# Mutational analysis of an antibody Fv designed against phage tail protein gpX

The target was the phage tail protein gpX from Desulfarculaceae, or possibly one domain of it. The site lay mainly along its N-terminal segment, with contributions from a helix and a neighbouring strand.

Target sequence: MSARRHITSQGQTWDQIAHAIWGREDMTHHLLAANPSHRRTVIFAAGVELIVPALTPPASEEPPPWQQR

Starting heavy-chain and light-chain variable domains: VH: EVQLVQSGAEVKKPGESLKISCQAFGYSFTYYNIEWIRQMPGQGLEWIGLIDPLISNTNYNENFKGQATLSADKSSSTAYLQWSSLKASDTAMYFCARLDFDYYTSKGSSYWGQGTMVTVSS VL: DVVMTQTPLSLPVTPGEPASISCTSGQSLVNSNGNNLLHWYLQKPGQSPKLLIYKVSNRDSGVPDRFSGSGSGTDFTLKISRVEAEDVGVYFCSQDLRLPYTFGQGTKLEIK

None of these antibodies was made or assayed, and all structures and outcomes were computed. Residues were numbered sequentially along each chain, without an antibody numbering scheme.

In the starting model, the heavy-chain loops followed the target from Met1 to Ser9 and reached its Gln12, Ala20 and Glu49, while light-chain Leu99 rested against target Ala46 and Gly47. Each mutant was derived from and compared with the parent, meaning the best design at that point.

## 1. Heavy-chain Leu54Thr/light-chain Ser32Lys

Heavy-chain Leu54 lay against target Arg4, and light-chain Ser32 grazed target Ser37 and His38. The mutant was predicted to be a far weaker hit than the parent. It could not be placed reliably, but threonine may have offered too little nonpolar surface to the arginine.

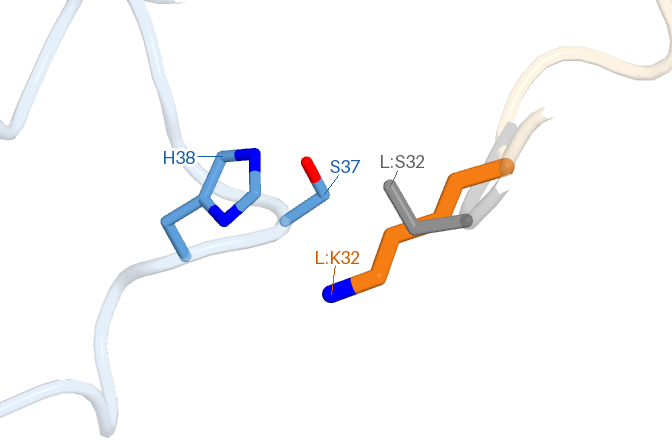
Light-chain Ser32Lys beside target Ser37 and His38, with the old side chain gray, the new one orange and target residues blue. Throughout, dashed lines are the polar contacts of just the one model drawn; only those that persist from model to model count as bonds in the text.

## 2. Heavy-chain Tyr31Leu/Asn57Leu

Tyr31 covered target Met1, Ser2 and Arg4 and hydrogen-bonded to the Ser2 backbone. Asn57 touched target His6 and hydrogen-bonded to Ser9, Gln12 and the Ile7 backbone. The mutations seemed to leave predicted affinity lower. The binding geometry was uncertain, although loss of these side-chain hydrogen bonds, which leucine cannot form, was a plausible cause.

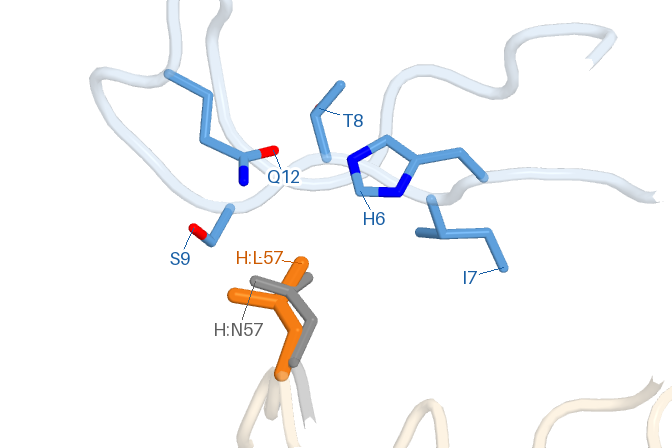
Heavy-chain Asn57Leu with target His6 to Ser9 and Gln12.

## 3. Heavy-chain Asn59Thr/Phe101Ile

Asn59 hydrogen-bonded to target Ser9 and the Thr8 backbone, and Phe101 rested on target Arg5 and Ile7. Against the target, this mutant was predicted to perform far worse than the parent. No dependable complex emerged; the smaller, β-branched residues may have lacked the necessary reach.

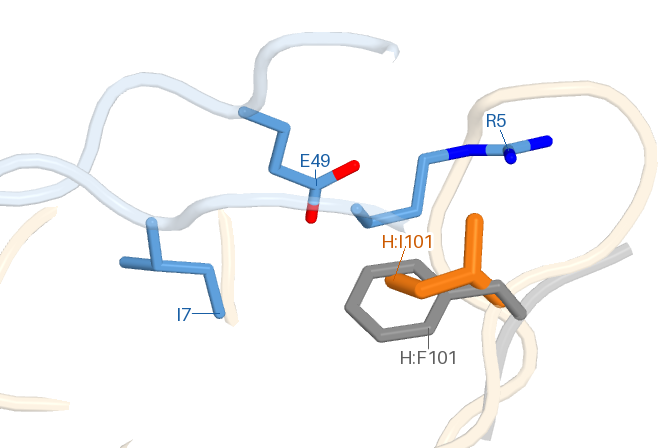
Heavy-chain Phe101Ile, superimposed on the parent's pose, with target Arg5, Ile7 and Glu49.

## 4. Heavy-chain Leu54Phe/Ser106Ala

Leu54 contacted target Arg4, while Ser106 hydrogen-bonded to target Glu49 through both backbone and hydroxyl. Modelled binding moved downward relative to the parent. The new contacts were unresolved, leaving the missing hydroxyl and the bulkier ring as possible causes.

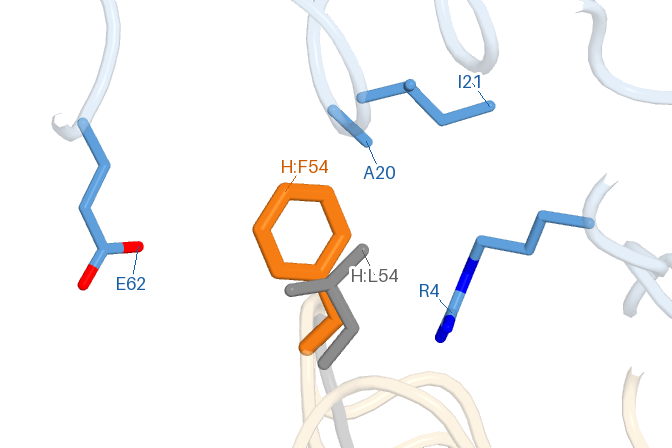
Heavy-chain Leu54Phe with target Arg4, Ala20, Ile21 and Glu62.

## 5. Heavy-chain Leu50Val/Phe101Val

Leu50 brushed target Ile7, and Phe101 lay across target Arg5 and Ile7. Once both became valine, the predicted interaction was undermined. The mutant's placement was unreliable, but shortening both side chains may have left target Ile7 poorly covered.

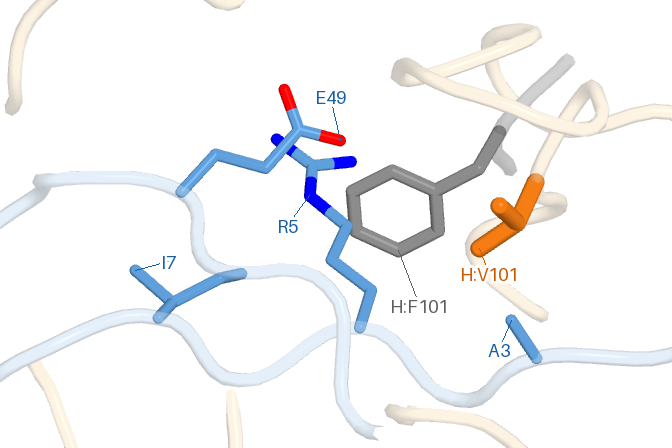
Heavy-chain Phe101Val with target Ala3, Arg5, Ile7 and Glu49.

## 6. Heavy-chain Asn33Trp/Asp102Ser

Asn33 only just reached target Ile7, and the Asp102 backbone hydrogen-bonded to target Arg5. This mutant was computed to be a much weaker hit than the parent. Its orientation remained unsettled. Tryptophan may have crowded the interface, or serine may have altered the shape of CDR-H3.

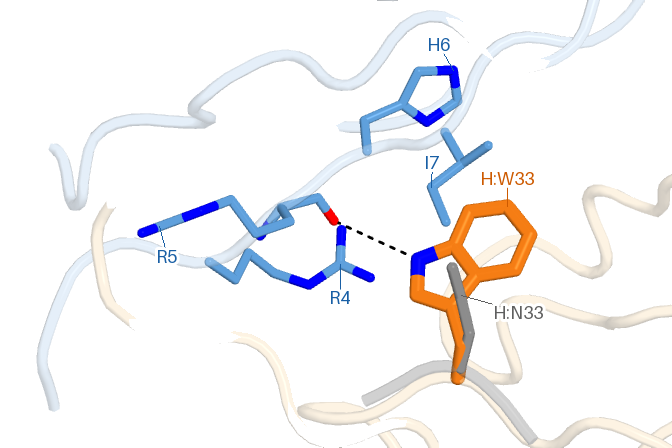
Heavy-chain Asn33Trp with target Arg4 to Ile7.

## 7. Heavy-chain Leu54Thr/Leu99Pro

Leu54 leaned on target Arg4, and heavy-chain Leu99 made marginal contact with target Ile7. The pair appeared to leave predicted affinity far lower, and no trustworthy structure was obtained. Proline may have distorted CDR-H3, although Leu54Thr had also accompanied the large loss in mutant 1.

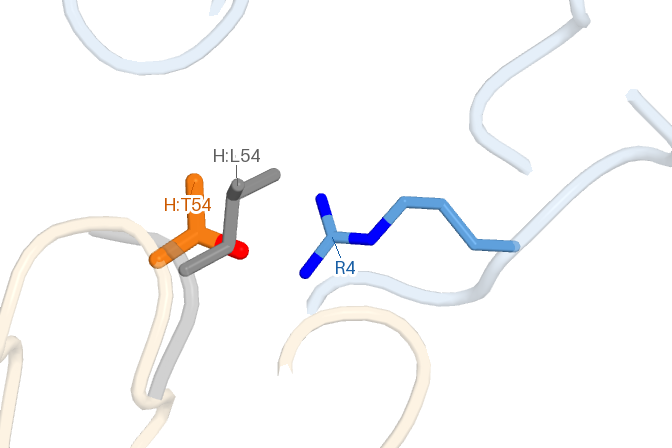
Heavy-chain Leu54Thr, overlaid on the parent's pose, with target Arg4.

## 8. Heavy-chain Phe101Ala/Tyr104Gln

Phe101 covered target Arg5 and Ile7, whereas Tyr104 scarcely met that arginine. The mutant was expected to perform worse than the parent. Gln104 made a backbone hydrogen bond to target Arg5, but Ala101 only grazed it, and heavy-chain Tyr31 lost its packing against target Met1 and its bond to target Ser2. Removing the phenyl ring probably loosened the hold on this segment.

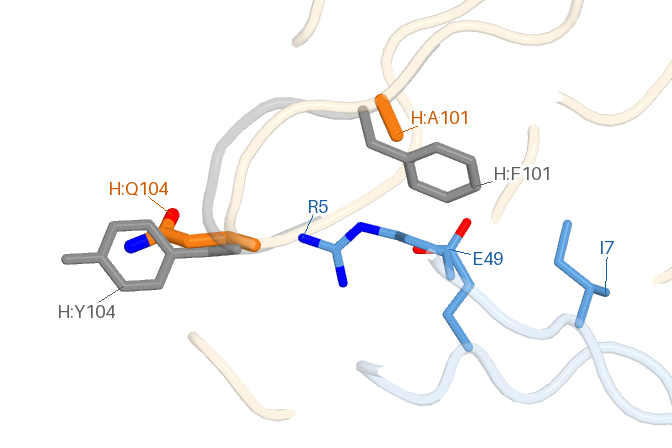
Heavy-chain Phe101Ala/Tyr104Gln with target Arg5, Ile7 and Glu49.

## 9. Heavy-chain Asp52Trp/Ile55Ala

Asp52 formed a salt bridge with target Arg4, and Ile55 met Ala20 in the target helix. Computed binding moved sharply downward. No clear arrangement was found, but replacing the arginine's charge partner with a bulky neutral ring was a likely contributor.

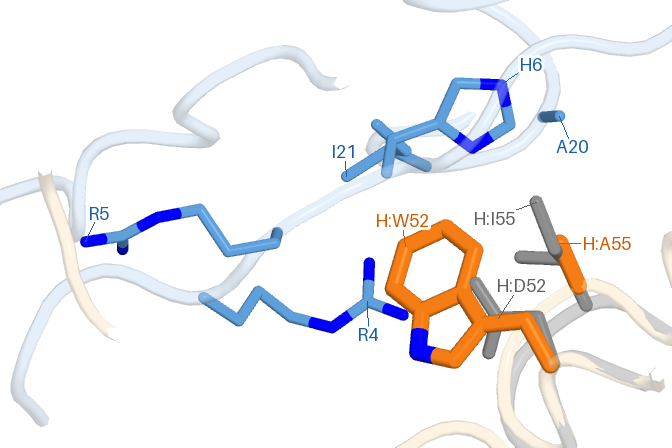
Heavy-chain Asp52Trp/Ile55Ala, superimposed on the parent's pose, with target Arg4 to His6, Ala20 and Ile21.

## 10. Heavy-chain Asn33Ala/Ser106Glu

Asn33 skimmed target Ile7, and Ser106 hydrogen-bonded to target Glu49. With these mutations made, the predicted interaction was severely undermined. Contacts could not be assigned; glutamate may have repelled target Glu49, while alanine offered little to target Ile7.

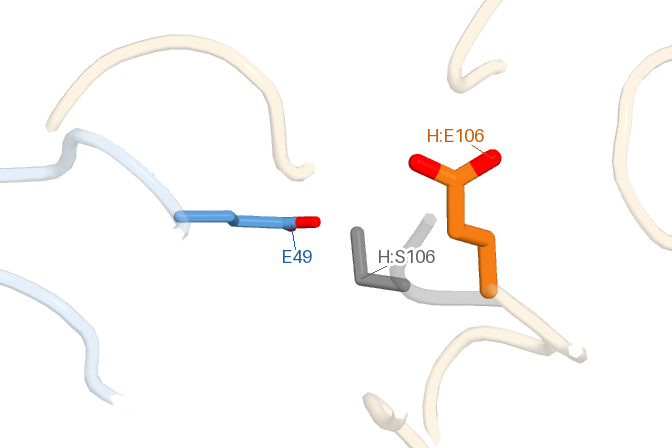
Heavy-chain Ser106Glu, overlaid on the parent's pose, with target Glu49.

## 11. Heavy-chain Ile55Ser/Asn57Tyr

Ile55 touched target Ala20, and Asn57 hydrogen-bonded to target Ile7, Ser9 and Gln12. The prediction was for a far weaker hit than the parent, with no well-defined binding mode. Serine presumably sacrificed hydrophobic contact, and tyrosine may have been too large for the asparagine's polar niche.

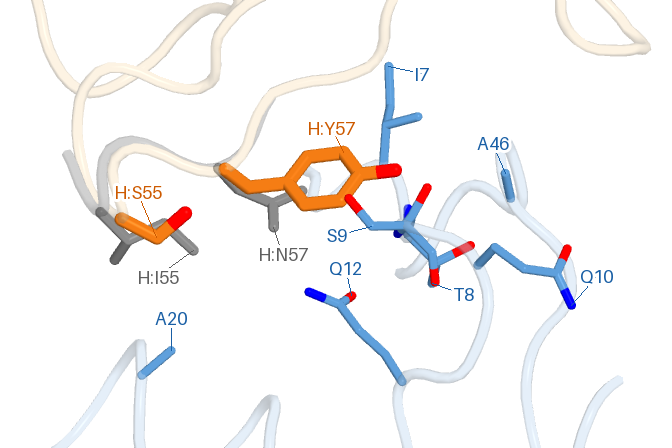
Heavy-chain Ile55Ser/Asn57Tyr, superimposed on the parent's pose, with target residues including Ile7, Ser9, Gln12 and Ala20.

## 12. Heavy-chain Asn33Leu/Tyr103Trp

Asn33 lay at the edge of target Ile7, and the Tyr103 backbone hydrogen-bonded to target Arg5. These mutations seemed to leave predicted affinity higher, and the mutant became the parent.

Leu33 packed against target Ile7, while Trp103 kept the backbone bond. The heavy-chain Thr30 backbone gained a hydrogen bond to target Arg4, although heavy-chain Tyr31 lost its bond to target Ser2. Leucine plausibly supplied a nonpolar surface of suitable size, between alanine and tryptophan, but its contribution was not isolated.

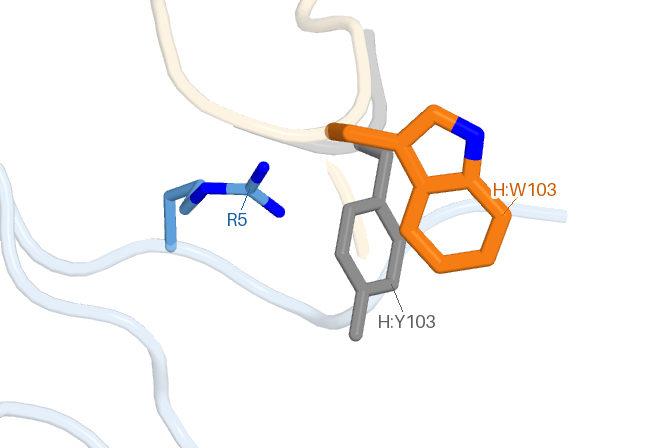
Heavy-chain Tyr103Trp with target Arg5.

## 13. Heavy-chain Ile55Met/Asn57Gln

Ile55 now contacted target Ala20 and Ile21, and Asn57 retained its bonds to target Ile7, Ser9 and Gln12. The mutant was predicted to perform much worse than the new parent. Its position on the target was uncertain. Since both replacements preserved chemical character, side-chain length and shape probably mattered.

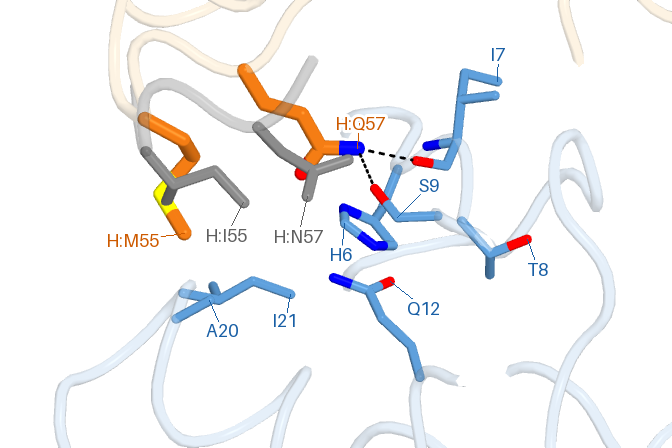
Heavy-chain Ile55Met/Asn57Gln with target His6 to Ser9, Gln12, Ala20 and Ile21.

## 14. Heavy-chain Tyr32Arg/Ile55Leu

Tyr32 had no persistent target contact, while Ile55 sat against target Ala20 and Ile21. In the model, binding moved steeply downward, and no reliable contacts were available to explain why. Added positive charge facing an arginine-bearing segment, or altered branching against the helix, may have contributed.

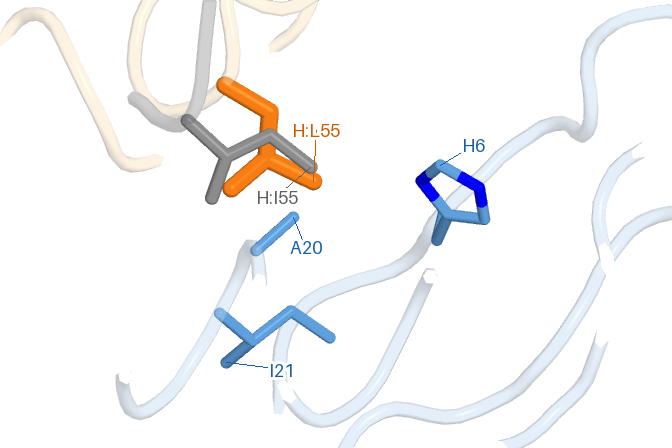
Heavy-chain Ile55Leu with target His6, Ala20 and Ile21.

## 15. Heavy-chain Trp103Asp/Ser106Thr

Trp103 engaged target Arg5 through a backbone hydrogen bond, and Ser106 bonded to target Glu49. Once both were replaced, the predicted interaction was strengthened, and the mutations were carried forward.

Asp103 kept the bond to target Arg5 and added backbone and side-chain hydrogen bonds to target Ser2. Thr106 retained the backbone bond to target Glu49 but exchanged the hydroxyl bond for packing. Heavy-chain Tyr31 gained bonds to the target backbone at Ser2 and Arg4, and heavy-chain Phe101 gained contact with target Ser2 while leaving Ile7 and Glu49. Heavy-chain Ile55 lost target Ile21. Closer engagement of the N-terminus probably outweighed these losses, though neither mutation could be credited alone.

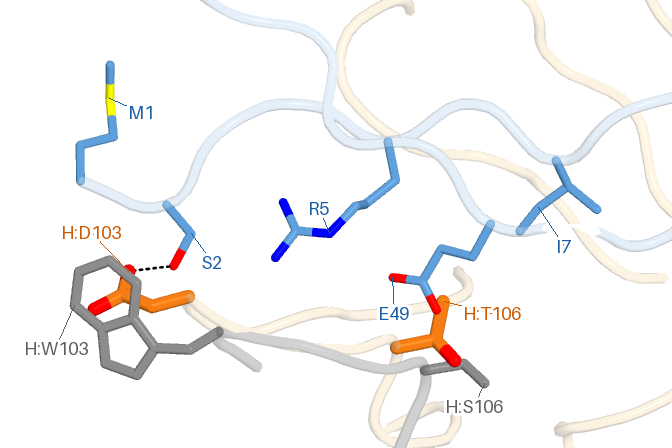
Heavy-chain Trp103Asp/Ser106Thr with target Met1, Ser2, Arg5, Ile7 and Glu49.

## 16. Heavy-chain Thr58His/Phe101Glu

The Thr58 backbone hydrogen-bonded to target Ser9, and Phe101 spanned target Ser2 to Arg5. The mutant was modelled as a weaker hit than the parent.

His58 preserved the backbone bond, but Glu101 packed only against target Arg5. Backbone bonds from heavy-chain Asp102 to target Arg5 and from heavy-chain Asp103 to target Ser2 disappeared. New packing by heavy-chain Ile55 and Tyr104 apparently did not compensate, suggesting that a complementary charge was a poor substitute for the ring's broad surface.

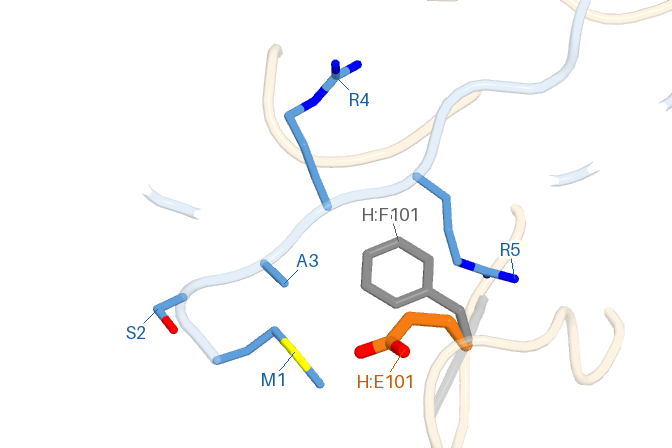
Heavy-chain Phe101Glu with target Met1 to Arg5.

## 17. Light-chain Leu97Asn/Tyr101Lys

Light-chain Leu97 and Tyr101 lightly touched target Gly47 and Ile7, respectively. The mutations appeared to leave predicted affinity higher, and this mutant became the parent.

Neither new residue contacted the target consistently. Heavy-chain Ile55 regained target Ile21, while heavy-chain Tyr31 lost its bond to target Arg4 and light-chain Leu99 lost target Ala46. These contacts did not explain the gain.

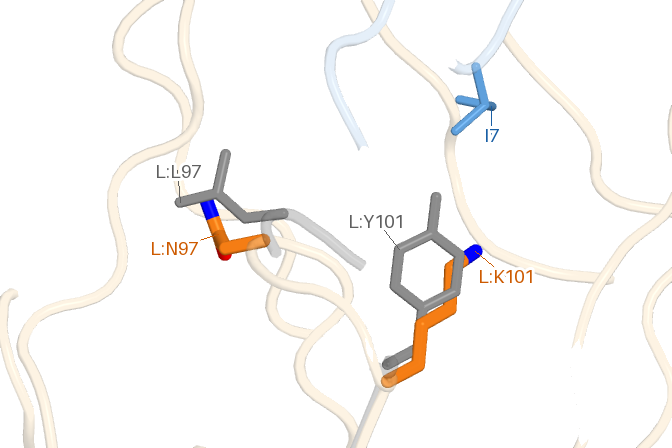
Light-chain Leu97Asn/Tyr101Lys with target Ile7.

## 18. Heavy-chain Phe101Tyr/Asp103Tyr

Phe101 lay along target Ser2 to Arg5, and Asp103 hydrogen-bonded to both ends of that stretch. The mutant was computed to perform worse than the parent. Tyr101 covered only target Arg4 and Arg5, and Tyr103 kept only the backbone bond to Arg5. Although heavy-chain Tyr31 recovered its bond to target Arg4, withdrawal from target Ser2 and Ala3 probably cost more.

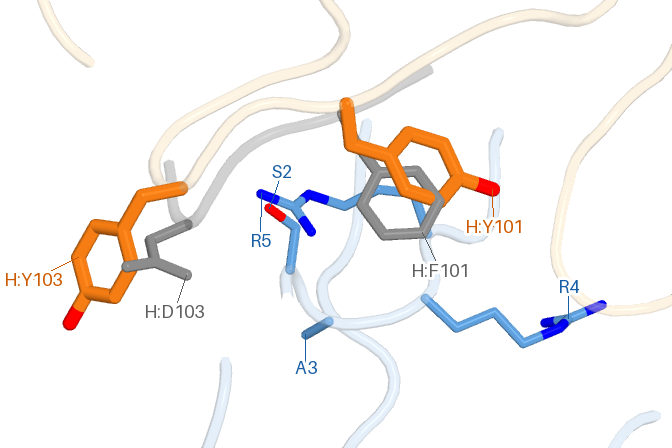
Heavy-chain Phe101Tyr/Asp103Tyr with target Ser2 to Arg5.

## The final design and the preferences of the site

Mutant 17 was the best design overall, carrying heavy-chain Asn33Leu/Tyr103Asp/Ser106Thr and light-chain Leu97Asn/Tyr101Lys. Its predicted binding was far better than that of the starting design, and its interface was modelled with moderate confidence.

Final sequences: VH: EVQLVQSGAEVKKPGESLKISCQAFGYSFTYYLIEWIRQMPGQGLEWIGLIDPLISNTNYNENFKGQATLSADKSSSTAYLQWSSLKASDTAMYFCARLDFDDYTTKGSSYWGQGTMVTVSS VL: DVVMTQTPLSLPVTPGEPASISCTSGQSLVNSNGNNLLHWYLQKPGQSPKLLIYKVSNRDSGVPDRFSGSGSGTDFTLKISRVEAEDVGVYFCSQDNRLPKTFGQGTKLEIK

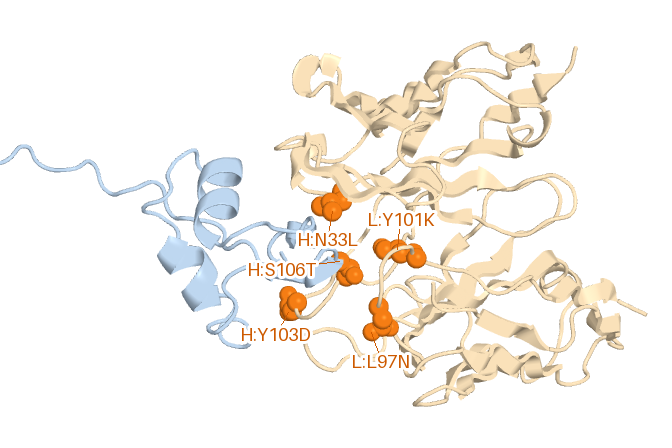
The final complex, with the target pale blue, the binder pale orange and side chains that differ from the start shown as orange spheres.

The predictions favored a heavy-chain surface combining packing and hydrogen bonds along the target's N-terminal segment. Target Arg4 was served by an acid at heavy-chain position 52 and by packing from heavy-chain Tyr31 and Leu54, while target Ile7 met leucines at heavy-chain positions 33 and 50. In CDR-H2, the preferred arrangement placed isoleucine at 55 against the target helix, with compact amides at 57 and 59 bonding to the target backbone. In CDR-H3, it combined phenylalanine at 101, backbone bonds from 102 and 103 to target Arg5, aspartate at 103 for target Ser2, and threonine at 106 for target Glu49. Light-chain contacts were peripheral: polar Ser32 and Asn33 bonded to target His38 and Ser37, and nonpolar Leu99 met target Gly47.

Because mutations came in pairs, individual preferences remained inferences. On the heavy chain, the predictions argued against replacing Phe101 or the Ile55 and Asn57 pair, even conservatively. They also disfavored designs with a bulky neutral residue at 52, threonine or phenylalanine at 54, a very small or very large residue at 33, or an acid at 106 facing target Glu49.